Editing an antibody Fv against an FMN-binding protein from Paraclostridium

The binder covered a patch of this FMN-binding protein made up of a beta strand, the acidic loop leading into it, and the nearby end of the last helix with its short tail. The patch offered backbone groups for hydrogen bonding, some hydrophobic surface and several negative charges.

Target sequence: MKNLVGKAKELKIKKIDTSYFSHLDDGIYEGEYTINPVSVKVSLEIKESKIRNIKIISHDKGLGGKAEKITADVIDAQSLDVDVVSGATVSSKCILKSIENALIK

Starting Fv: VH: QVQLQQSGAEVKKPGESLKISCEASGYSFTDHYIGWVRQMPGKGLEWMGIIDPAKSKTRYSPPFQGQVTITADRSITTAYLEWSSLKASDTAMYYCARTTRNKGNYSFDPWGQGTLVTVSS VL: DIQMTQSPDSLAVSLGERATINCESSQTLQRNRNQLPAVAWYQQKPGQPPKLLISWVKILASGVPDRFSGSGSGTSFTLTISSLQAEDVAVYYCQQSFSGTATFGQGTRLEIK

The two are predicted to dock like this:
């Protein structure tokens, strides 16, 4: 029986970056993911092959304030290959997977 | 404060030329598109076309292709709509409106106040 | 040639009641399923220019009251006013802008019953 942190650590996040974003139309994209009971839905703007903005538009339980750093890190890196926030592995992974789900067909 | 200021109302005769203006202020002119929209008396909105002032590239709705010319002058942050030969059927209100530089989505905000063009004998 | 067909052409709704305006596109308005469709809604009061209410199907423009909402998927899109106010009497237009063109719906006149 795995706890929440163990489930989150097993979650794979694709290492996508600007080479992938260059194939996306400009627009607003939505994605979501749940590691029960933590659930996240995100909205993000793609413009000129870059992620310009990421909003967490809904969440249930376990989304800590520290996890908001993840969205800034993704924008700064223009990549999903960023470190999880210390002490917020579940939220970090849920947010990252939500972003991945918004971008991958 | 973002504003689009249009030139004043025009009363013209068929066959005359006309160039109306839309002066933009309060934002970086080349970071956004400017579109033109016609509204005939008592009718709905019709998208006429759009200009990318950064590249001086235009796109027209098919009914308006070859019927009007959209231009921009970056030095005075102004877009223009021009007819070489007006027709009575050109009588309408004409709006300019701004949208982000995004070919996949136009969300026009703000709009100019409109320029009423009346073409009659 | 993407058509936007609004329904109804006009409606009358009592103050404080819900108003619903539908818009149907002749094709999908996005390339990716996760991308929001390129649909906007505008309000036009007599003697005034149009005003942007909603972009990307459901994102409220700045300063627009939260009684306005948008929804939709596929080719069907809806503007909802949850509790009609006197100042909401206007003509409403949907608009698509897929692939660098734009088309407005024919408009829906909203009146107080």
């Amino acid at each position: 029986m795995k706890n929440l942190v163990g489930k989150a650590k097993e979650l794979k996040i694709k290492k996508i970056d600007t080479s992938y974003f260059s194939h996306l139309d400009d627009g607003i994209y939505e994605g979501e993911y749940t590691i029960n009971p933590v659930s996240v839905k995100v909205s993000l703007e793609i413009k000129e092959s870059k992620i310009r903005n990421i909003k967490i538009i809904s969440h249930d339980k376990g989304l800590g304030g520290k996890a908001e750093k993840i969205t800034a890190d993704v924008i700064d890196a223009q990549s999903l290959d960023v470190d999880v926030v210390s002490g917020a592995t579940v939220s970090s992974k849920c947010i990252l997977k939500s972003i991945e789900n918004a971008l991958i067909k | 404060q973002v504003q689009l200021q249009q030139s004043g109302a025009e009363v013209k005769k068929p066959g005359e030329s006309l160039k109306i203006s839309c002066e933009a202020s309060g934002y970086s002119f080349t970071d956004h598109y400017i579109g033109w929209v016609r509204q005939m008396p008592g009718k709905g909105l019709e998208w006429m076309g759009i200009i990318d002032p950064a590249k001086s590239k235009t796109r027209y709705s098919p009914p308006f292709q070859g019927q009007v010319t959209i231009t921009a002058d970056r030095s005075i942050t102004t877009a223009y709509l021009e007819w070489s030969s007006l027709k009575a059927s050109d009588t309408a209100m004409y709006y300019c409106a701004r949208t982000t530089r995004n070919k996949g989505n136009y969300s026009f905000d703000p709009w100019g106040q409109g320029t009423l063009v009346t073409v009659s004998s | 040639d993407i058509q936007m067909t609004q329904s109804p052409d006009s409606l009358a709704v009592s103050l404080g009641e819900r108003a619903t305006i539908n818009c149907e596109s002749s094709q999908t308005l996005q390339r990716n399923r996760n991308q929001l469709p390129a649909v906007a809604w505008y309000q036009q009061k007599p003697g005034q220019p149009p005003k942007l209410l909603i972009s990307w199907v459901k994102i409220l423009a700045s300063g627009v009251p939260d009684r306005f909402s948008g929804s939709g998927s596929g080719t069907s899109f809806t503007l909802t006013i949850s509790s009609l106010q006197a100042e909401d009497v206007a003509v409403y237009y949907c608009q698509q802008s897929f692939s660098g063109t734009a088309t407005f719906g024919q408009g829906t006149r909203l009146e107080i019953k």

Residues are numbered sequentially along each chain, not by an antibody scheme, and binder residues are marked VH or VL. All structures and effects on binding were computed from models of the complex, and none was measured.

At the start, CDR-L1 lay along the target strand, with VL N34 and VL L36 pairing backbone to backbone with target E30 and I28. VL R31 formed a salt bridge with target D25. From CDR-L2, VL W56 rested on target G27 and I28, VL I59 touched target I28, and VL K58 paired with target E30. Each variant was made from the best design so far, called the working design, and compared with it.

The first variant carried VH G104D, at a CDR-H3 glycine with no steady target contact. In the model, the edit appeared to leave the binder no better or worse at binding. The aspartate found no partner either, which probably explains the indifference, although VL N32 lost touch with target Y29. The edit was not kept.

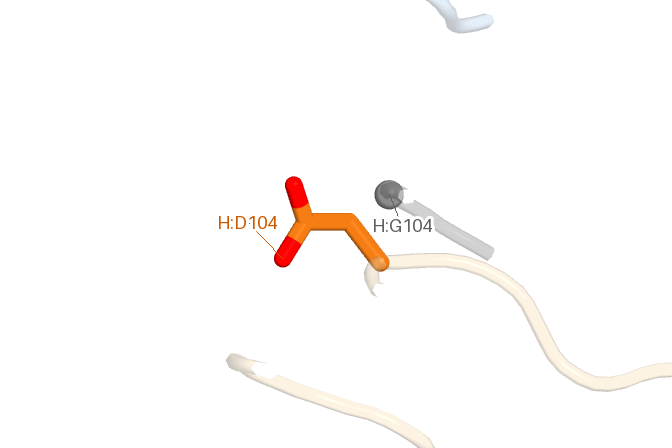
VH G104D, with no target residue close enough to draw; in the close-ups, old side chains are gray, new ones orange and target residues blue. Each close-up shows one of several predicted models, with close polar atoms joined by dashes; only those that persist from model to model count as bonds in the text.

VL L36P replaced the leucine that paired with the backbone of target I28 and lay against target I28 and E30. Its predicted binding fell far below that of the working design. No reliable pose emerged. Proline lacks an amide hydrogen and restricts the backbone, so it plausibly disrupted the pairing with the strand.

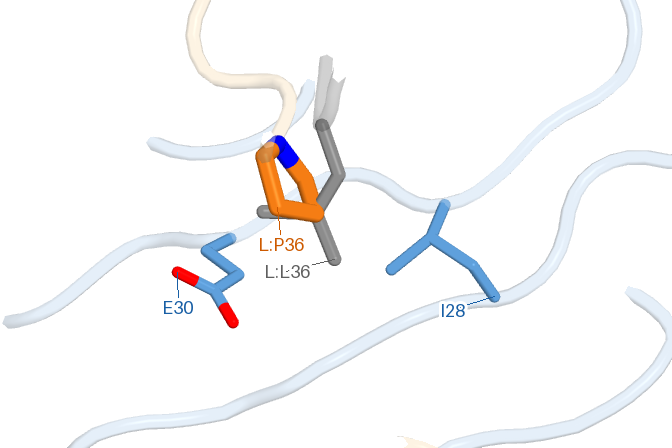
VL L36P beside target I28 and E30.

The next variant combined VH N102H, VL N32I and VL K58N. The VH asparagine had grazed target D26 and G27, the VL asparagine had touched target Y29 and K105, and the lysine had paired with target E30. Modelling suggested that the set loosened binding greatly, and the complex could not be placed with confidence. Losing the salt bridge may have contributed, but no edit was tested separately.

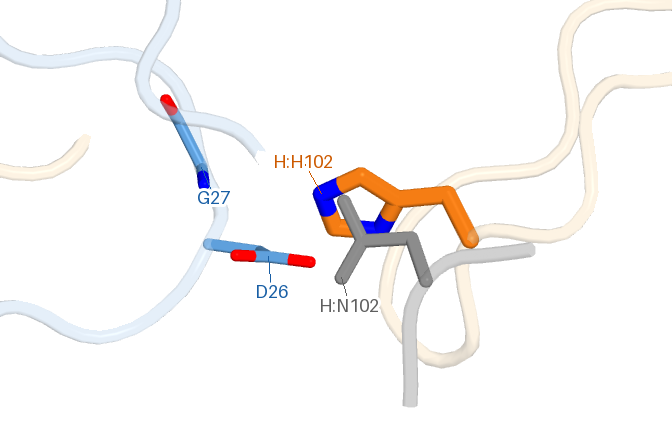
VH N102H beside target D26 and G27.

VH N102S came with VL R33P, changing the same lightly touching asparagine and a CDR-L1 arginine with no steady contact. Together they yielded a tighter predicted binder, which became the working design. The serine only brushed target D26, and the proline target K105. VH K103 now leaned on target D26, while VL N34 lost its hydrogen bond to target I104. Proline may have steadied the loop, though neither edit can take the credit alone.

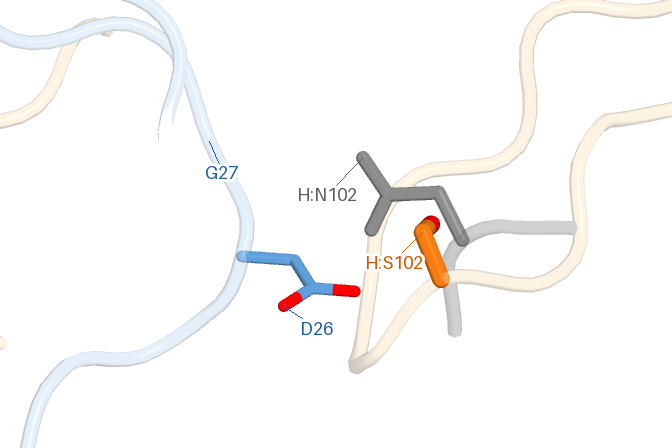
VH N102S beside target D26 and G27.

VL L36I put an isomer in place of the leucine lying against target I28 and E30. Predicted affinity fell, and the edit was dropped. Isoleucine preserved the leucine's contacts, but VL N32 left target Y29 and VL Q35 lost its hydrogen bond to the backbone of target D26. Branching closer to the backbone may have nudged the neighbouring loop residues out of place.

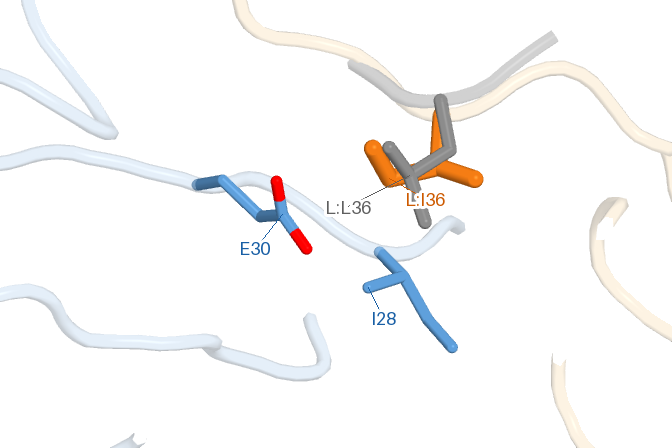
VL L36I beside target I28 and E30.

VL L36I was then paired with VH K103R, at the lysine leaning on target D26. This variant seemed, by prediction, to bind far less strongly than the working design, and it had no dependable pose. The drop exceeded that for VL L36I alone, suggesting that the arginine added to the damage, at least in this pairing.

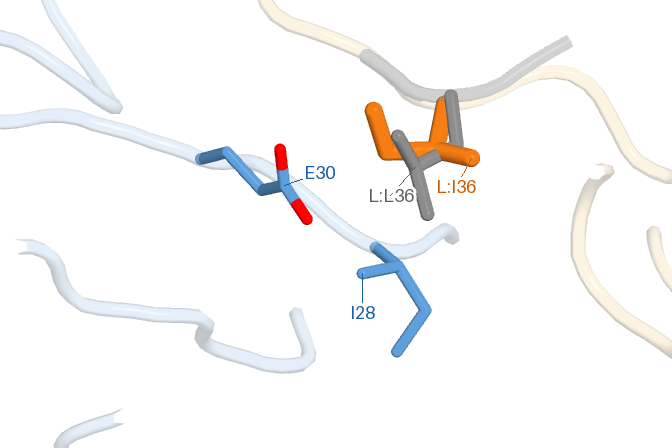
VL L36I, from the paired variant, beside target I28 and E30.

VL Q35R changed a glutamine that hydrogen-bonded to the backbone of target D26 and rested on target Y29. In the model, it left the binder far better at binding, and it joined the working design. Arginine kept the same interactions, while VH K103 let go of target D26 and VL N32 of target Y29. The contacts alone do not explain the gain. A likely reason is that arginine added positive charge near target D25 and D26 while still doing the glutamine's job.

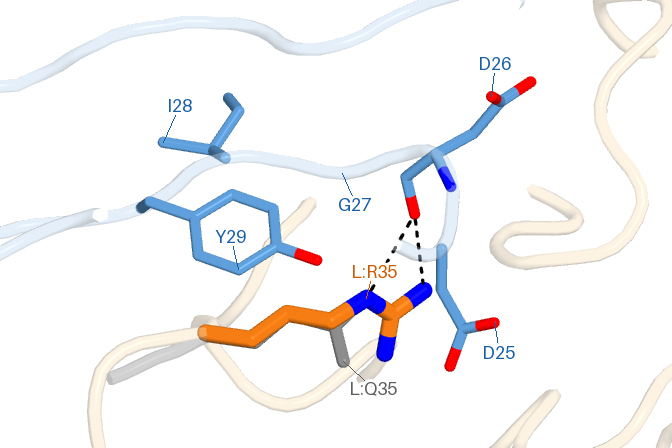
VL Q35R beside target D25, D26, G27, I28 and Y29.

VL R31K, R35W and L36Y together altered the salt bridge to target D25, the arginine at target D26 and Y29, and the leucine on the strand. The set's computed standing was far below the working design, with no trustworthy pose. Adjacent aromatic rings may have crowded the strand, and a positive charge was lost, but these effects cannot be separated.

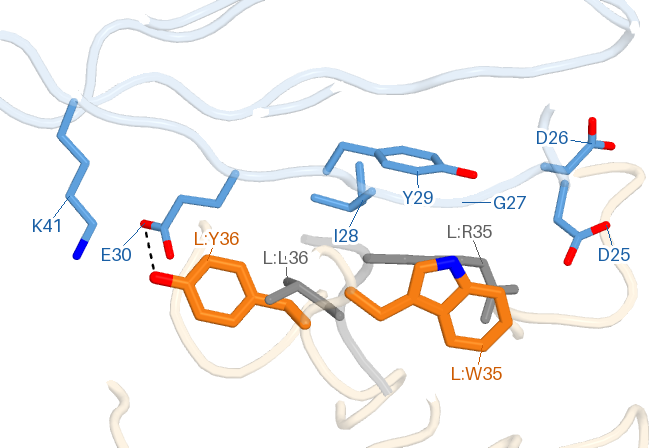
VL R35W and L36Y beside the target stretch from D25 to E30, and target K41.

VH G104D was tried again on the updated working design, where the glycine still had no steady contact. The modelled complex suggested essentially unchanged binding, so glycine stayed. The aspartate now sat near the like charge of target D25, and a salt bridge that VH R101 had been making with target E48 disappeared. Neither change seemed to matter much.

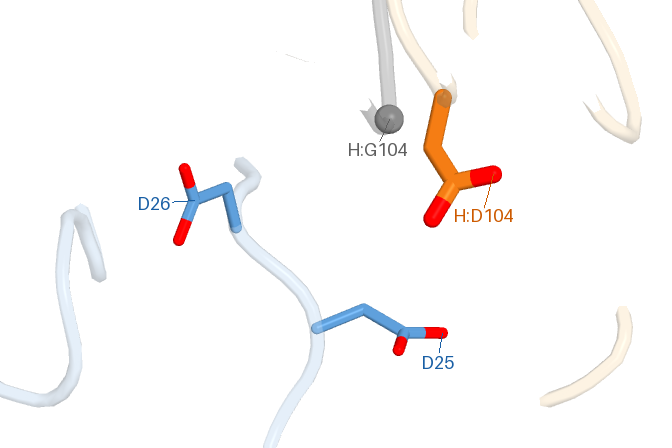
VH G104D beside target D25 and D26.

VL N34V, W56I and I59L came next. Besides pairing with target E30, the asparagine had hydrogen-bonded to the backbone of target N101 and A102. The tryptophan had covered target G27 and I28, and the isoleucine had touched target I28. The edits yielded a far looser predicted binder without a convincing pose. Valine has no side-chain hydrogen-bonding group, and isoleucine covers less surface than tryptophan, so either loss could have mattered.

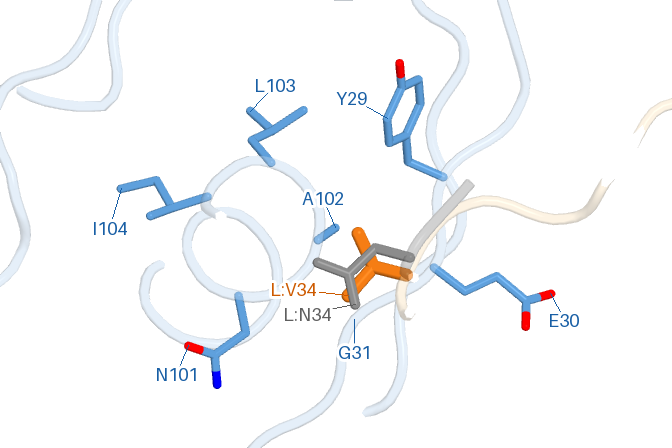
VL N34V, with the variant laid onto the earlier design's pose, near target E30, N101, A102 and I104.

VH K57E reversed the charge of a CDR-H2 residue with no steady target contact. Predicted affinity held steady, and the edit was not adopted. The glutamate made no lasting contact either, so the position probably lay outside the interface. The salt bridge between VH R101 and target E48 again vanished at little apparent cost.

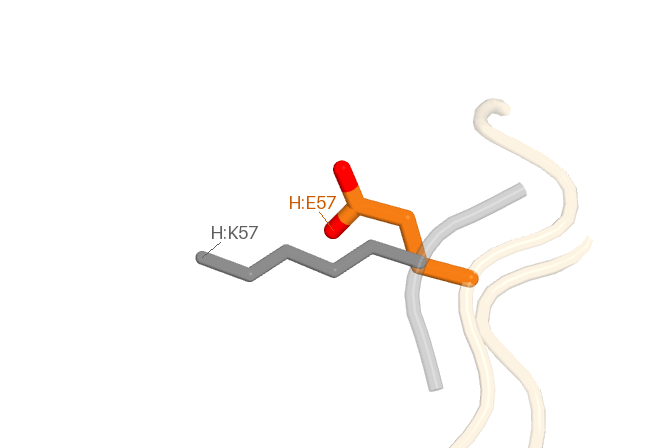
VH K57E, with no target residue close enough to draw.

VL R31Y and L36W replaced the arginine paired with target D25 and the leucine against target I28 and E30. The variant was predicted to bind far less strongly than the working design. Tryptophan kept the backbone pairing, reached target S43 and hydrogen-bonded to target E30. However, tyrosine only skimmed target K105, and the salt bridges to target D25 and from VL K58 to target E30 were gone. The added contacts apparently could not make up for the lost charge pairs.

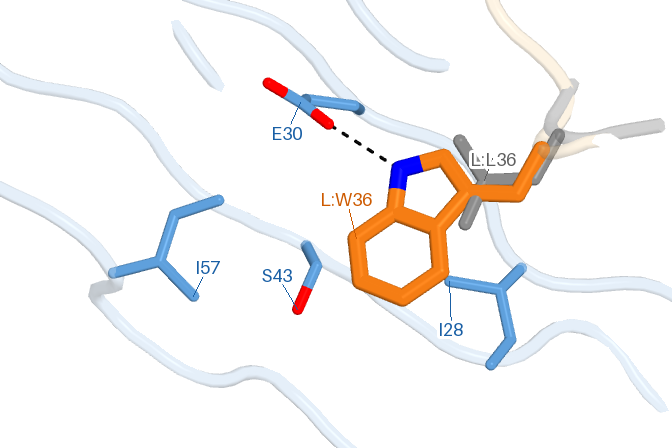
VL L36W beside target I28, E30, S43 and I57.

Another variant joined VH G104D and N105Y with VL R31K. Neither VH residue had a steady contact, while the arginine paired with target D25. In the model, the edits left the binder better at binding, and all were carried forward. Lysine preserved the salt bridge. The aspartate settled against target D25 and D26 despite their like charge, hydrogen-bonding to the D26 backbone. The tyrosine lay against target D26, and VH S102 now hydrogen-bonded to it. Since VH G104D alone had been neutral, the gain probably required at least one of the other edits.

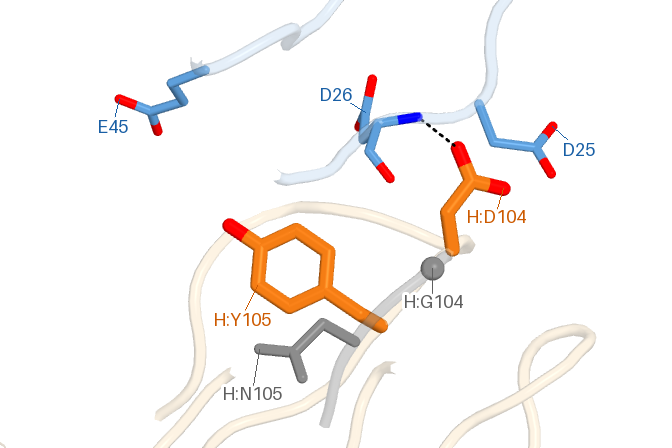
VH G104D and N105Y beside target D25, D26 and E45.

VH Y105F removed the hydroxyl from the tyrosine lying against target D26. Its computed binding matched the working design, which kept tyrosine. Phenylalanine made the same contact, suggesting that the ring was enough.

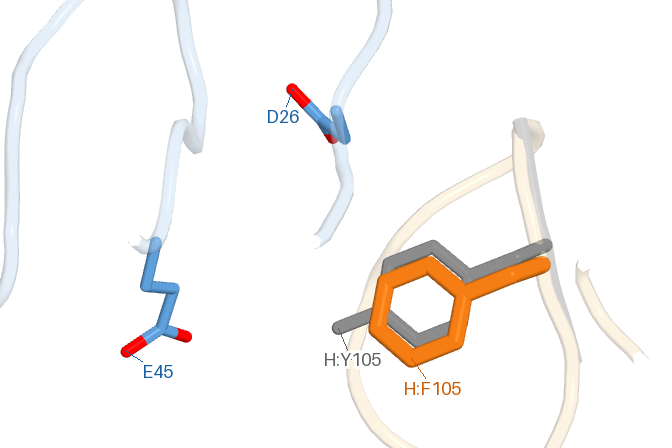
VH Y105F beside target D26 and E45.

VH T100D, D104G and Y105D changed a threonine hydrogen-bonded to target K47 and the aspartate and tyrosine gathered around target D26. The modelled complex suggested looser binding, and the set was dropped. VH D100 only grazed target K47, and VH G104 and D105 had no steady contacts. VH S102 also released target D26, and VL K31 lost its salt bridge. The CDR-H3 contacts seemed to depend on one another.

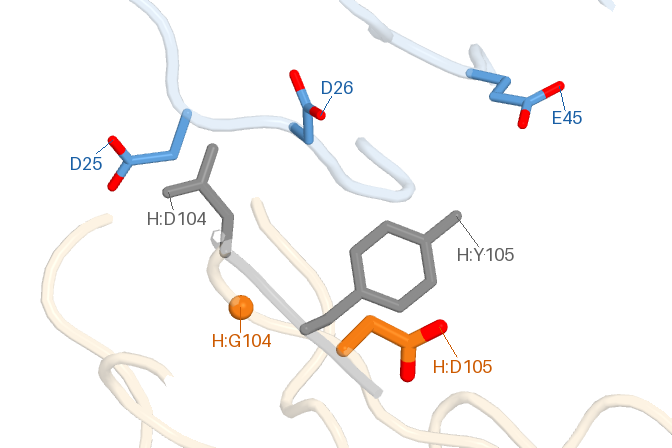
VH D104G and Y105D beside target D25, D26 and E45.

VL N32S and N34D altered the asparagine touching target K105 and the one hydrogen-bonded to the backbone of target N101, A102 and now I104 again. They yielded a far looser predicted binder. Serine just brushed target Y29. Aspartate kept the pairing with target E30 and gained a salt bridge to target K105, but lost the bonds at the helix end. Exposed carbonyls there need a hydrogen-bond donor, which asparagine supplies and aspartate does not. That is the likeliest cause, though the serine may have contributed.

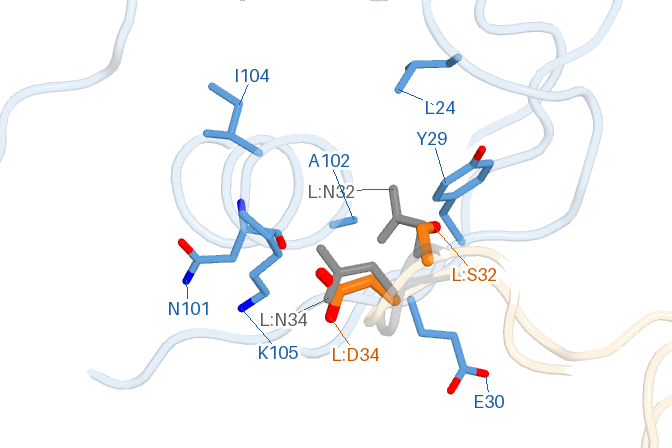
VL N34D and N32S near target Y29, E30, N101, A102, I104 and K105.

VL L36K put a positive charge in place of the leucine against target I28 and E30. Predicted affinity fell sharply, and no credible pose remained. Despite the nearby glutamate, a flexible charged chain was probably a poor substitute for leucine's hydrophobic fit.

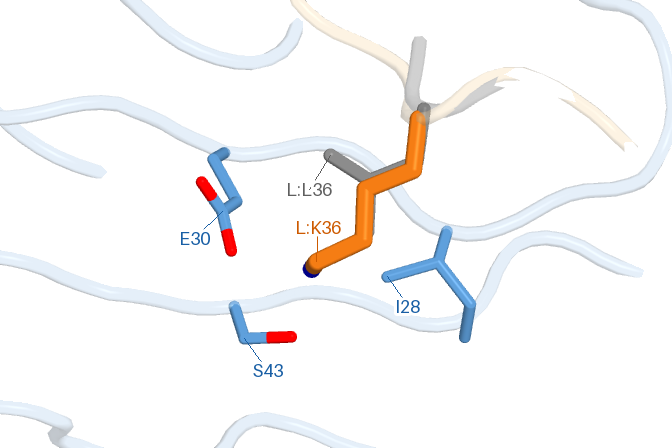
VL L36K, with the variant laid onto the earlier design's pose, near target I28, E30 and S43.

VL I59F enlarged the CDR-L2 residue touching target I28. The variant was expected to bind about as strongly as the working design, and isoleucine stayed. The ring only skirted target I28 and E30, suggesting a peripheral position where extra bulk bought nothing.

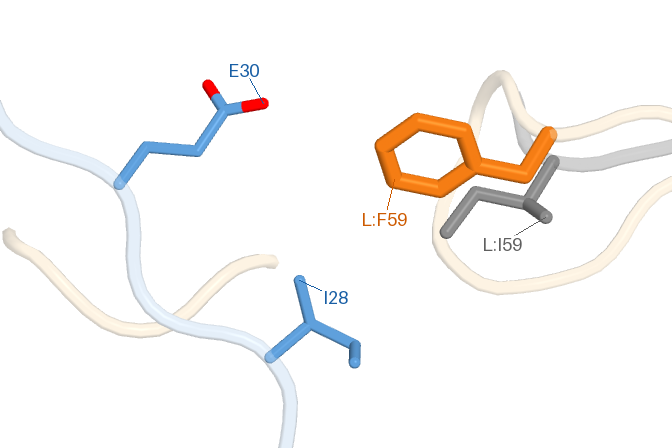
VL I59F beside target I28 and E30.

The best design overall carried VH N102S, G104D and N105Y with VL R31K, R33P and Q35R. It was predicted to bind far better than the starting Fv, with a confidently modelled interface.

Final Fv: VH: QVQLQQSGAEVKKPGESLKISCEASGYSFTDHYIGWVRQMPGKGLEWMGIIDPAKSKTRYSPPFQGQVTITADRSITTAYLEWSSLKASDTAMYYCARTTRSKDYYSFDPWGQGTLVTVSS VL: DIQMTQSPDSLAVSLGERATINCESSQTLQKNPNRLPAVAWYQQKPGQPPKLLISWVKILASGVPDRFSGSGSGTSFTLTISSLQAEDVAVYYCQQSFSGTATFGQGTRLEIK

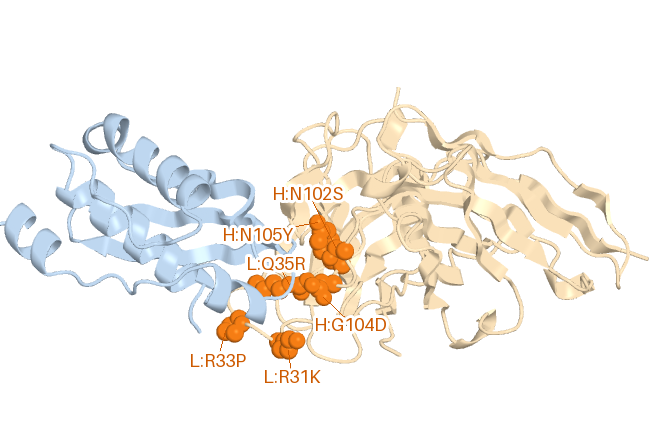
The whole final complex, with the target pale blue, the binder pale orange and side chains that differ from the start shown as orange spheres.

For this target, the predictions favor a CDR-L1 that pairs its backbone with target I28 and E30. Leucine suited VL 36: proline, isoleucine and lysine each lowered predicted binding alone, as did the combinations containing aromatic residues there. At VL 34, they favor asparagine, able to donate hydrogen bonds at the helix end, although its replacements were tested only alongside other edits.

The models also favor positive side chains facing the acidic residues: arginine at VL 35, the clearest single gain, arginine or lysine at VL 31 for target D25, and lysine at VL 58 for target E30. VL W56 covered target G27 and I28 in every working design's lineage, while VL 59 accepted isoleucine or phenylalanine. Around target D26, the favored CDR-H3 combined VH S102, VH D104 and an aromatic ring at VH 105. The predictions argue against distorting the strand pairing, removing the donor at the helix end, or trading established salt bridges for bulk.